Student: What is the target, and where does the binder sit?

Tutor: It is a RusA family crossover junction endodeoxyribonuclease from Chloroflexota. The site lies mainly in loops and short helices near its C-terminus. Every structure and every change in binding here comes from computation, with no measurement to confirm it.

Student: The target sequence is: MRQSHKSSEYRIVIPGKAVSFRSPKSGGYKAMIQEVAKRIFVKPIIGDTVEVRLDYFHLSRRRMDMDNIAKCVLDALNGIAYADDRQVRLQAATAYSLASVVFVEQGVVDLIKPLAQYEEYLFIRIREVRSTI

The starting minibinder, 92 residues long, is: MKNIKKIEKLHKKYIKLGKDEKTSKKEVKKIAKKMIKSLKKIKVKKDEKIEELFKEIEKLFKAVSKDEEYEKLEIIANMRLLLARFLDILEQ

Predicted starting complex, target first:
């Protein structure tokens, strides 16, 4: 496997509490994500498959509704990061409670760096997956 | 003694340090060293998770003590992760 070239992975940090798709606040949260994403994506990813990874760092002790948070985020990115949400064939959404239990993926320094400036934040990683069979 | 409340206050303290452009890396290292020494004094029941945590504490203490390539924000981020793992242990 060749690993001599840089992956085209896009990274977005959204400060604050993540919002469920079902929340009355979801429209405002989507708008904030869209504003940030428009600065990063000049044009949507065209390829067949897009991977979206969500890592939510929060201070709550209650279980996060990551499915509905992910739905909100994917809806906000539609038409900006990708043209059609059917391109999103791979997704992962993980919650990290800073009040209790923390599981952090090894080797991603950028993932934890926003801890120095934000109490809570959502980390969004978006990449095109090129090797499909 | 309210260790959980104390750790919550430390999270906020580190956020303030991360946002304060006037706070130097040297000052952050000093605060981190004091916190690490304080955490090492807390008596907890020994098991595998606690032993790994103390190994990580020693590793971070060495990195903070030496002239290493850790930036101010990286030190702060790692201290917050350490606090969160300590909370996990304290709530057993």

How do they meet?

Tutor: Mostly through binder helix 4. Its L73, I76, A77 and L81 cover target I112, K113, L115 and A116, while its R80 hydrogen bonds to the target backbone. From helix 1, I15 and K19 rest against target Q117.

Student: Each candidate is compared with the baseline, the best design so far. What do the mutations I76Y and L87T do?

Tutor: Predicted affinity falls sharply. In helix 4, I76 touches target A116 and L87 touches target A99, but the candidate cannot be placed reliably. Tyrosine may be too bulky or threonine too polar; the pairing hides which matters.

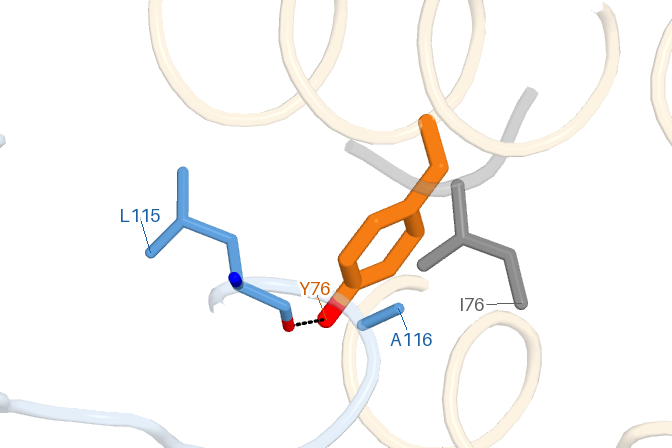
I76Y is shown by target L115 and A116, with the old side chain gray, the new one orange and target residues blue. The close-ups each come from a single predicted structure, whose polar contacts are dashed; the discussion ignores those that don't recur across predictions.

Student: What about A77K?

Tutor: It is predicted to be very damaging. This helix 4 alanine sits against target I112, and with lysine no dependable complex emerges. A long, charged side chain probably fits poorly against that hydrophobic surface.

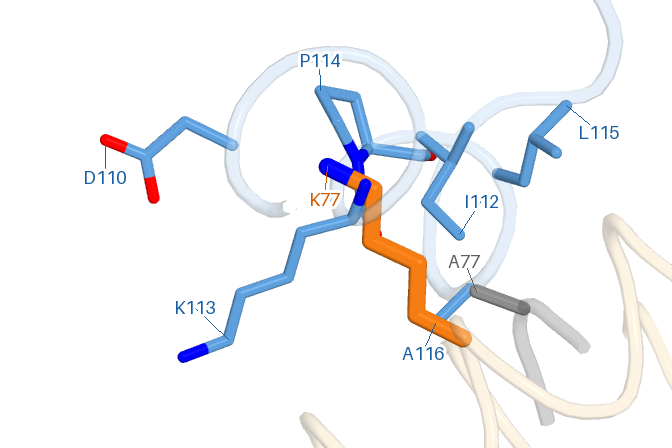
A77K is overlaid on the baseline pose, near target I112, K113 and L115.

Student: And E56N with N78S?

Tutor: Computed binding goes up, and both enter the baseline. In helix 3, E56 has no lasting contact, whereas N56 grazes target V102. Position 78 brushes target I112 either way. Elsewhere, binder G18 gains a backbone hydrogen bond to target Q117, and binder L60 meets target F103. The benefit may be indirect, and neither mutation can claim it alone.

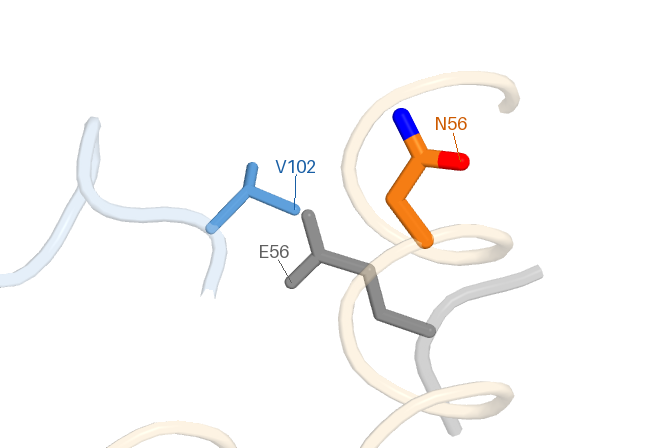
E56N appears beside target V102, with the old binder laid onto the new pose.

Student: How does G18Q fare?

Tutor: It is predicted to be very harmful. Glycine in helix 1 makes that backbone bond to target Q117, while glutamine leaves the docking uncertain. Such a close approach may leave no room for a side chain.

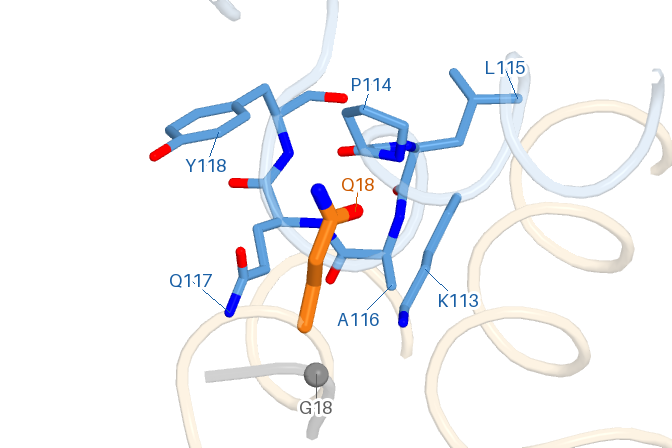
G18Q is overlaid on the baseline pose, near target A116, Q117 and Y118.

Student: Suppose we combine I57T and E74Y.

Tutor: Predicted affinity falls. Position 57 in helix 3 has no stable contact in either form. E74 in helix 4 touches target V109 and K113, near the like charge of D110; tyrosine lies against D110 and K113. Binder Y70 gains a hydrogen bond to target D110, but I15 and G18 lose their hold on target Q117, and I15 also leaves target E119. Loosening helix 1 may outweigh the relief of repulsion.

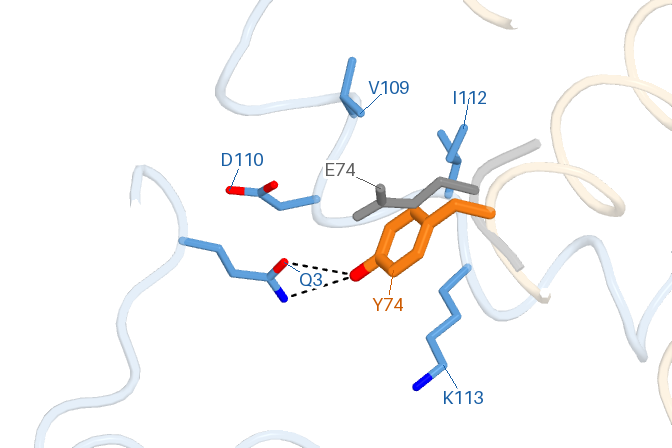
E74Y is shown with target V109, D110 and K113.

Student: What happens with K19Y and A77Y?

Tutor: Computed binding drops steeply. In the baseline, K19 touches target Q117, and A77 nestles among target I112, K113 and L115. The candidate has no trustworthy placement. Crowding at 77 would agree with A77K, though K19Y may contribute.

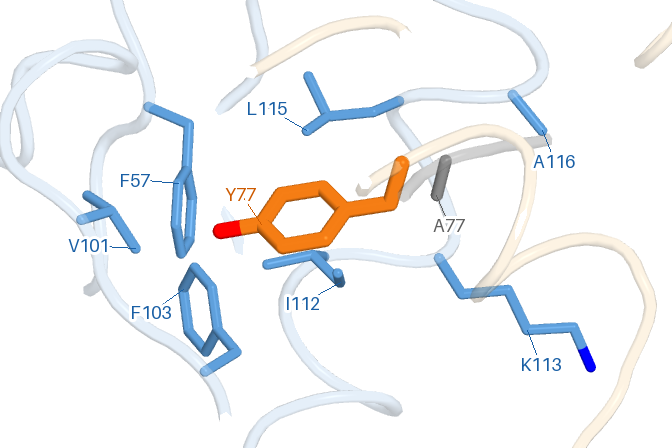
A77Y is overlaid on the baseline pose, among target I112, K113 and L115.

Student: And I57V with E74D?

Tutor: The pair is predicted to be tolerated, with no real gain, so the baseline stays. V57 still lacks a steady contact, while D74 trades glutamate's contacts for a salt bridge to target K113. Binder K49 and L53 reach target V102 as binder L60 leaves target F103, so the changes may cancel.

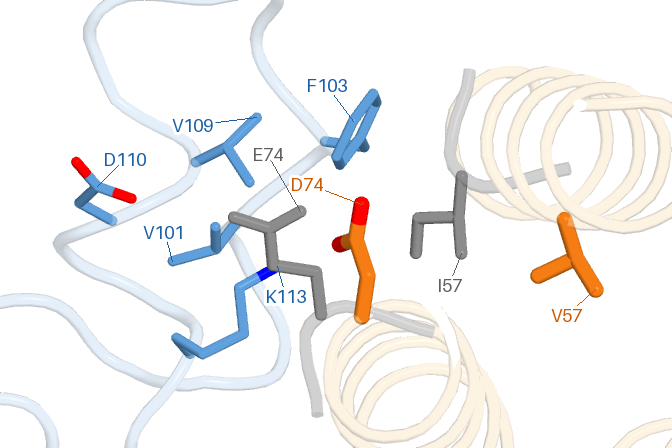
E74D and I57V are shown with target F103, V109, D110 and K113.

Student: What do K19G and L53E do?

Tutor: They are predicted to be highly damaging, and no clear binding mode remains. Glycine removes the side chain that meets target Q117 and may weaken helix 1. L53 has no steady target contact here, but a charge could disturb the packing of helix 3.

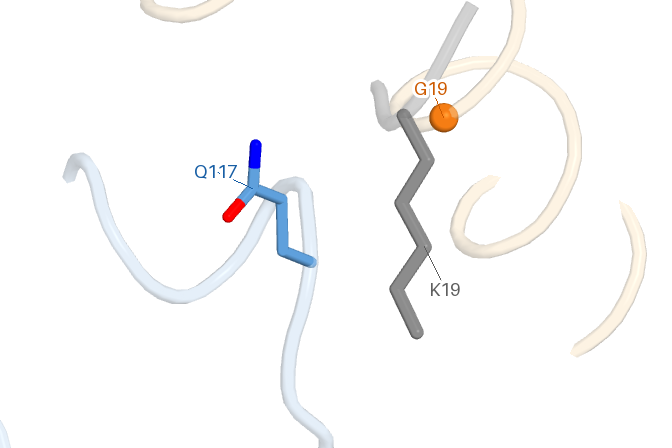
K19G is shown beside target Q117.

Student: What about R80K?

Tutor: Predicted affinity falls a long way. From helix 4, arginine hydrogen bonds to the backbone of target L115 and Y118; with lysine, the binder finds no convincing position. Charge alone seems insufficient, probably because arginine's broad guanidinium group can bridge carbonyls that lysine cannot.

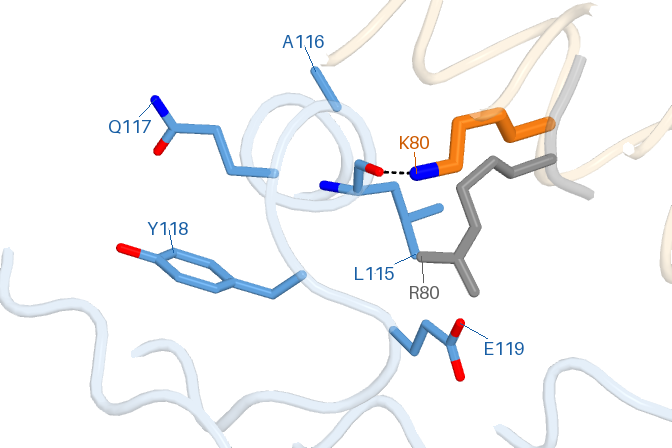
R80K is shown with target L115, Y118 and E119.

Student: How about I15E with K19F?

Tutor: Computed binding goes far down. Both original residues touch target Q117, and I15 also meets target E119. The new arrangement is unresolved, but glutamate might repel E119. Phenylalanine's share cannot be separated.

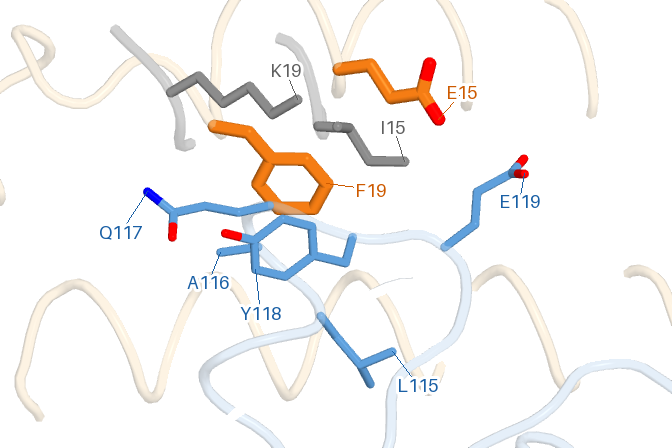
I15E and K19F are overlaid on the baseline pose, near target Q117, Y118 and E119.

Student: And L73V with R80E?

Tutor: This is predicted to be very harmful, leaving no reliable fit. Valine shortens a helix 4 side chain that lies against target K113 and A116. Glutamate cannot donate arginine's hydrogen bonds to the target backbone, a plausible cause given R80K.

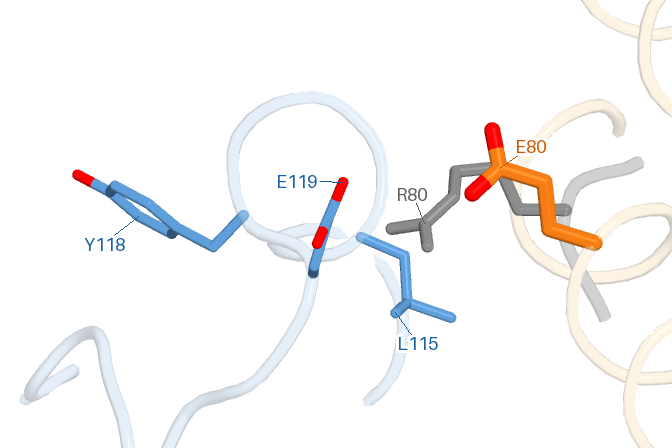
R80E is drawn beside target L115, Y118 and E119.

Student: What comes of I15H and L81S?

Tutor: A large fall in predicted affinity. I15 touches target Q117 and E119, while L81 in helix 4 fills a hydrophobic patch of target L98, F103, I112 and L115. The candidate's placement is uncertain. Small, polar serine would probably cover that patch poorly, although histidine may also cost something.

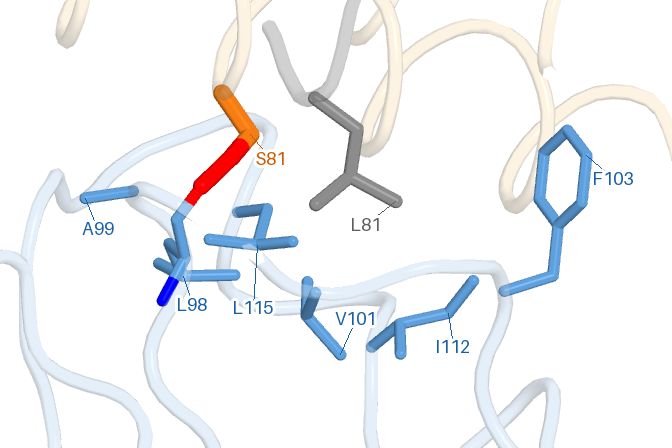
L81S is shown among target L98, F103, I112 and L115.

Student: What about S38T together with E74Y?

Tutor: The pair is predicted to be advantageous and joins the baseline. Position 38 in helix 2 makes no steady contact before or after. The binder shifts, and where E74 sits near target D110, Y74 hydrogen bonds to the backbone of target V104 and lies against V104, Q106 and I112. Binder H11 gains target L59, and K49 gains target S100 and V102, while binder L60 and L81 lose target F103 and L115, respectively. E74Y accompanies a loss when paired with I57T, so its value appears to depend on context.

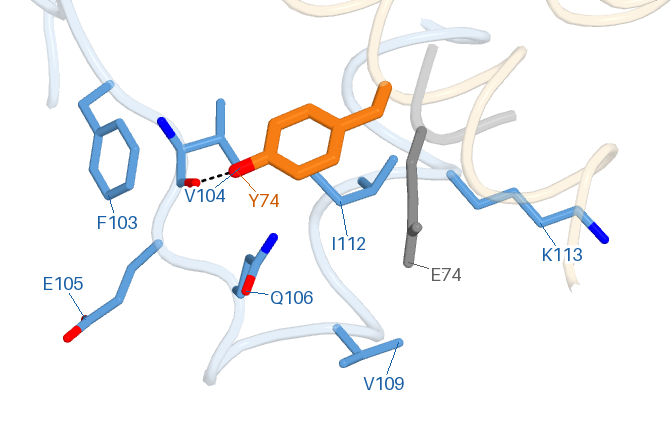
E74Y is shown with target V104, Q106 and I112.

Student: How do L53H and L73H fare?

Tutor: Computed binding goes down. Both histidines keep the leucines' partners, target V102 for 53 and target K113 and A116 for 73, and H53 adds a hydrogen bond to the backbone of target V101. Despite some new packing elsewhere, binder G18 and N56 lose hydrogen bonds to target Q117 and V102, and Y70 leaves target I112. Those losses may outweigh the gains.

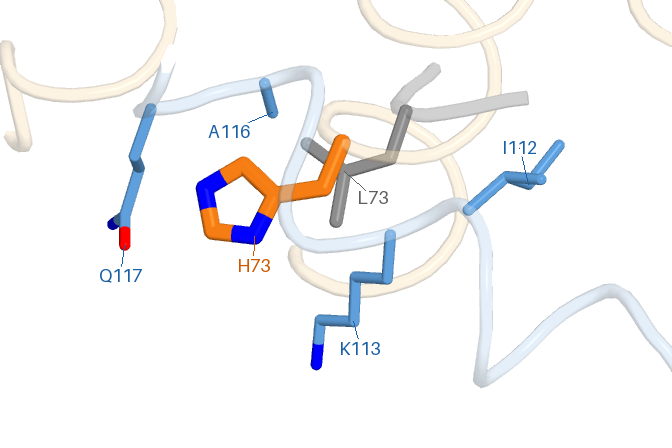
L73H is shown beside target K113 and A116.

Student: And N56M alone?

Tutor: It is predicted to be severely damaging. In this baseline, N56 hydrogen bonds to the backbone of target V102. Methionine's side chain cannot donate that bond, and no settled complex appears. The starting design lacks the bond too, so methionine's shape or greasiness may also matter.

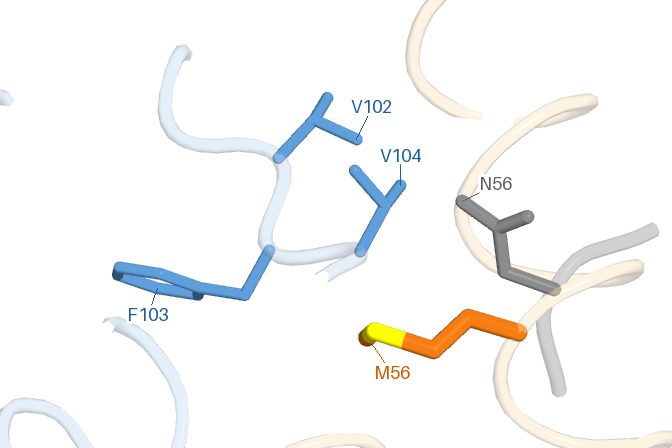
N56M is shown with target V102, F103 and V104.

Student: What does I75L do?

Tutor: Predicted affinity rises, and the mutation is carried forward. Neither residue at this helix 4 position keeps contact with the target. Binder H11 moves from target L59 to E119, and R80 stops touching target A116. These contacts do not explain the gain.

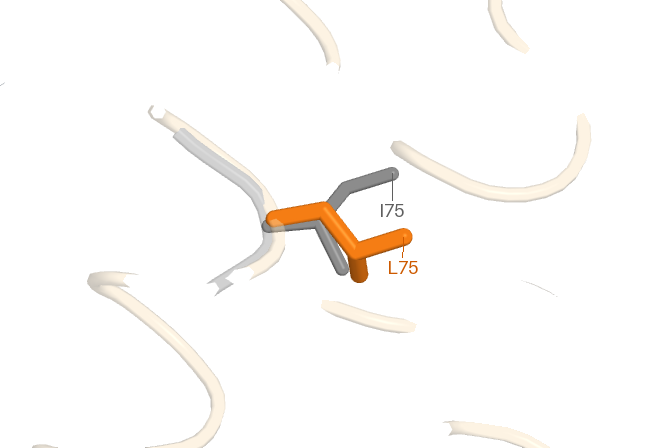
I75L is shown with no target residue close enough to draw.

Student: What about I15V?

Tutor: Computed binding falls sharply. Isoleucine spans target Q117, Y118 and E119, whereas valine loses Q117, although binder A84 picks up target L98. The reach of one extra carbon seems to matter here.

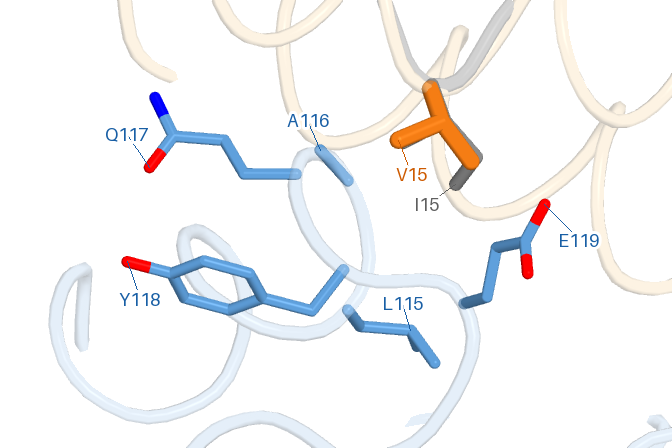
I15V is shown beside target Q117, Y118 and E119.

Student: And K19H with Y70L?

Tutor: Together they are predicted to be very harmful. H19 stays against target Q117 and bonds to its backbone, but loses target Y118. In helix 4, Y70 hydrogen bonds to the backbone of target G107 and touches target V109 and I112; leucine keeps only V109. Binder Y74 also loses its bond to target V104. The ring and hydroxyl at 70 may steady this region, though neither mutation is isolated.

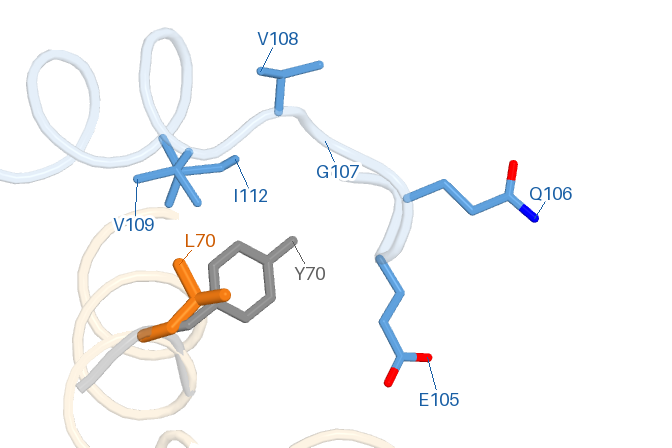
Y70L is shown with target G107, V109 and I112.

Student: What happens with K49E and Y74R?

Tutor: Predicted affinity drops greatly. K49 in helix 3 rests on target S100 and V102, while Y74 bonds to the backbone of target V104 and touches target Q106 and I112. With no credible pose for the candidate, either the charge reversal or the lost ring could be responsible.

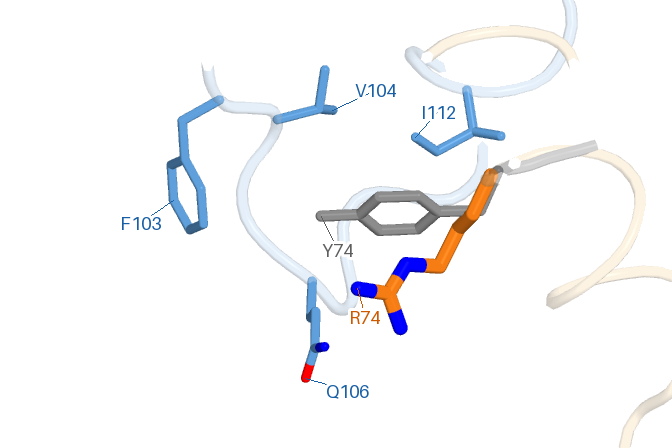
Y74R is overlaid on the baseline pose, near target V104, Q106 and I112.

Student: Which design comes out best overall?

Tutor: The one carrying S38T, E56N, E74Y, I75L and N78S, whose predicted binding is far better than the start's, in a confidently modelled complex. Its sequence is: MKNIKKIEKLHKKYIKLGKDEKTSKKEVKKIAKKMIKTLKKIKVKKDEKIEELFKNIEKLFKAVSKDEEYEKLYLIASMRLLLARFLDILEQ

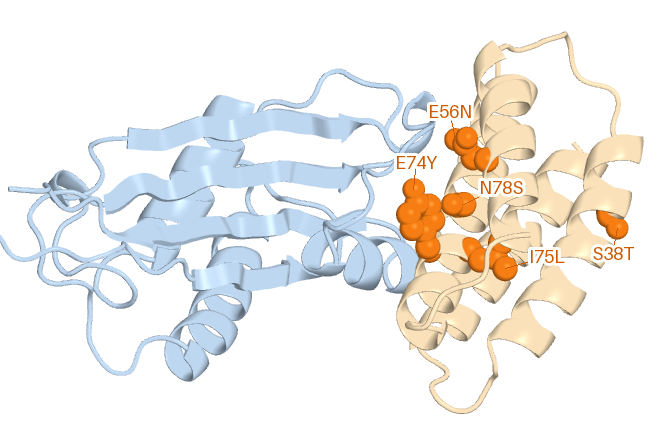
The final complex shows the target in pale blue and the binder in pale orange, with side chains that differ from the start as orange spheres.

Student: So what does this target want from a binder?

Tutor: The predictions favor hydrophobic packing surrounded by hydrogen bonds to exposed target backbone. On binder helix 4, that means a small A77 and nonpolar L73, I76 and L81 around target L115 and A116. It also means arginine at 80 for the backbone of target L115, Y118 and E119, and tyrosines at 70 and 74 for that of target G107 and V104. Further along, binder R85 bonds to the backbone of target A99, and binder D88 forms a salt bridge with target R61.

On the flanks, they favor isoleucine at 15 and glycine at 18 beside target Q117, and asparagine at 56 beside target V102. They argue against bulk at binder positions 18 and 77, against giving up bonds to the backbone, and against assuming that similar side chains are interchangeable at 15 or 80.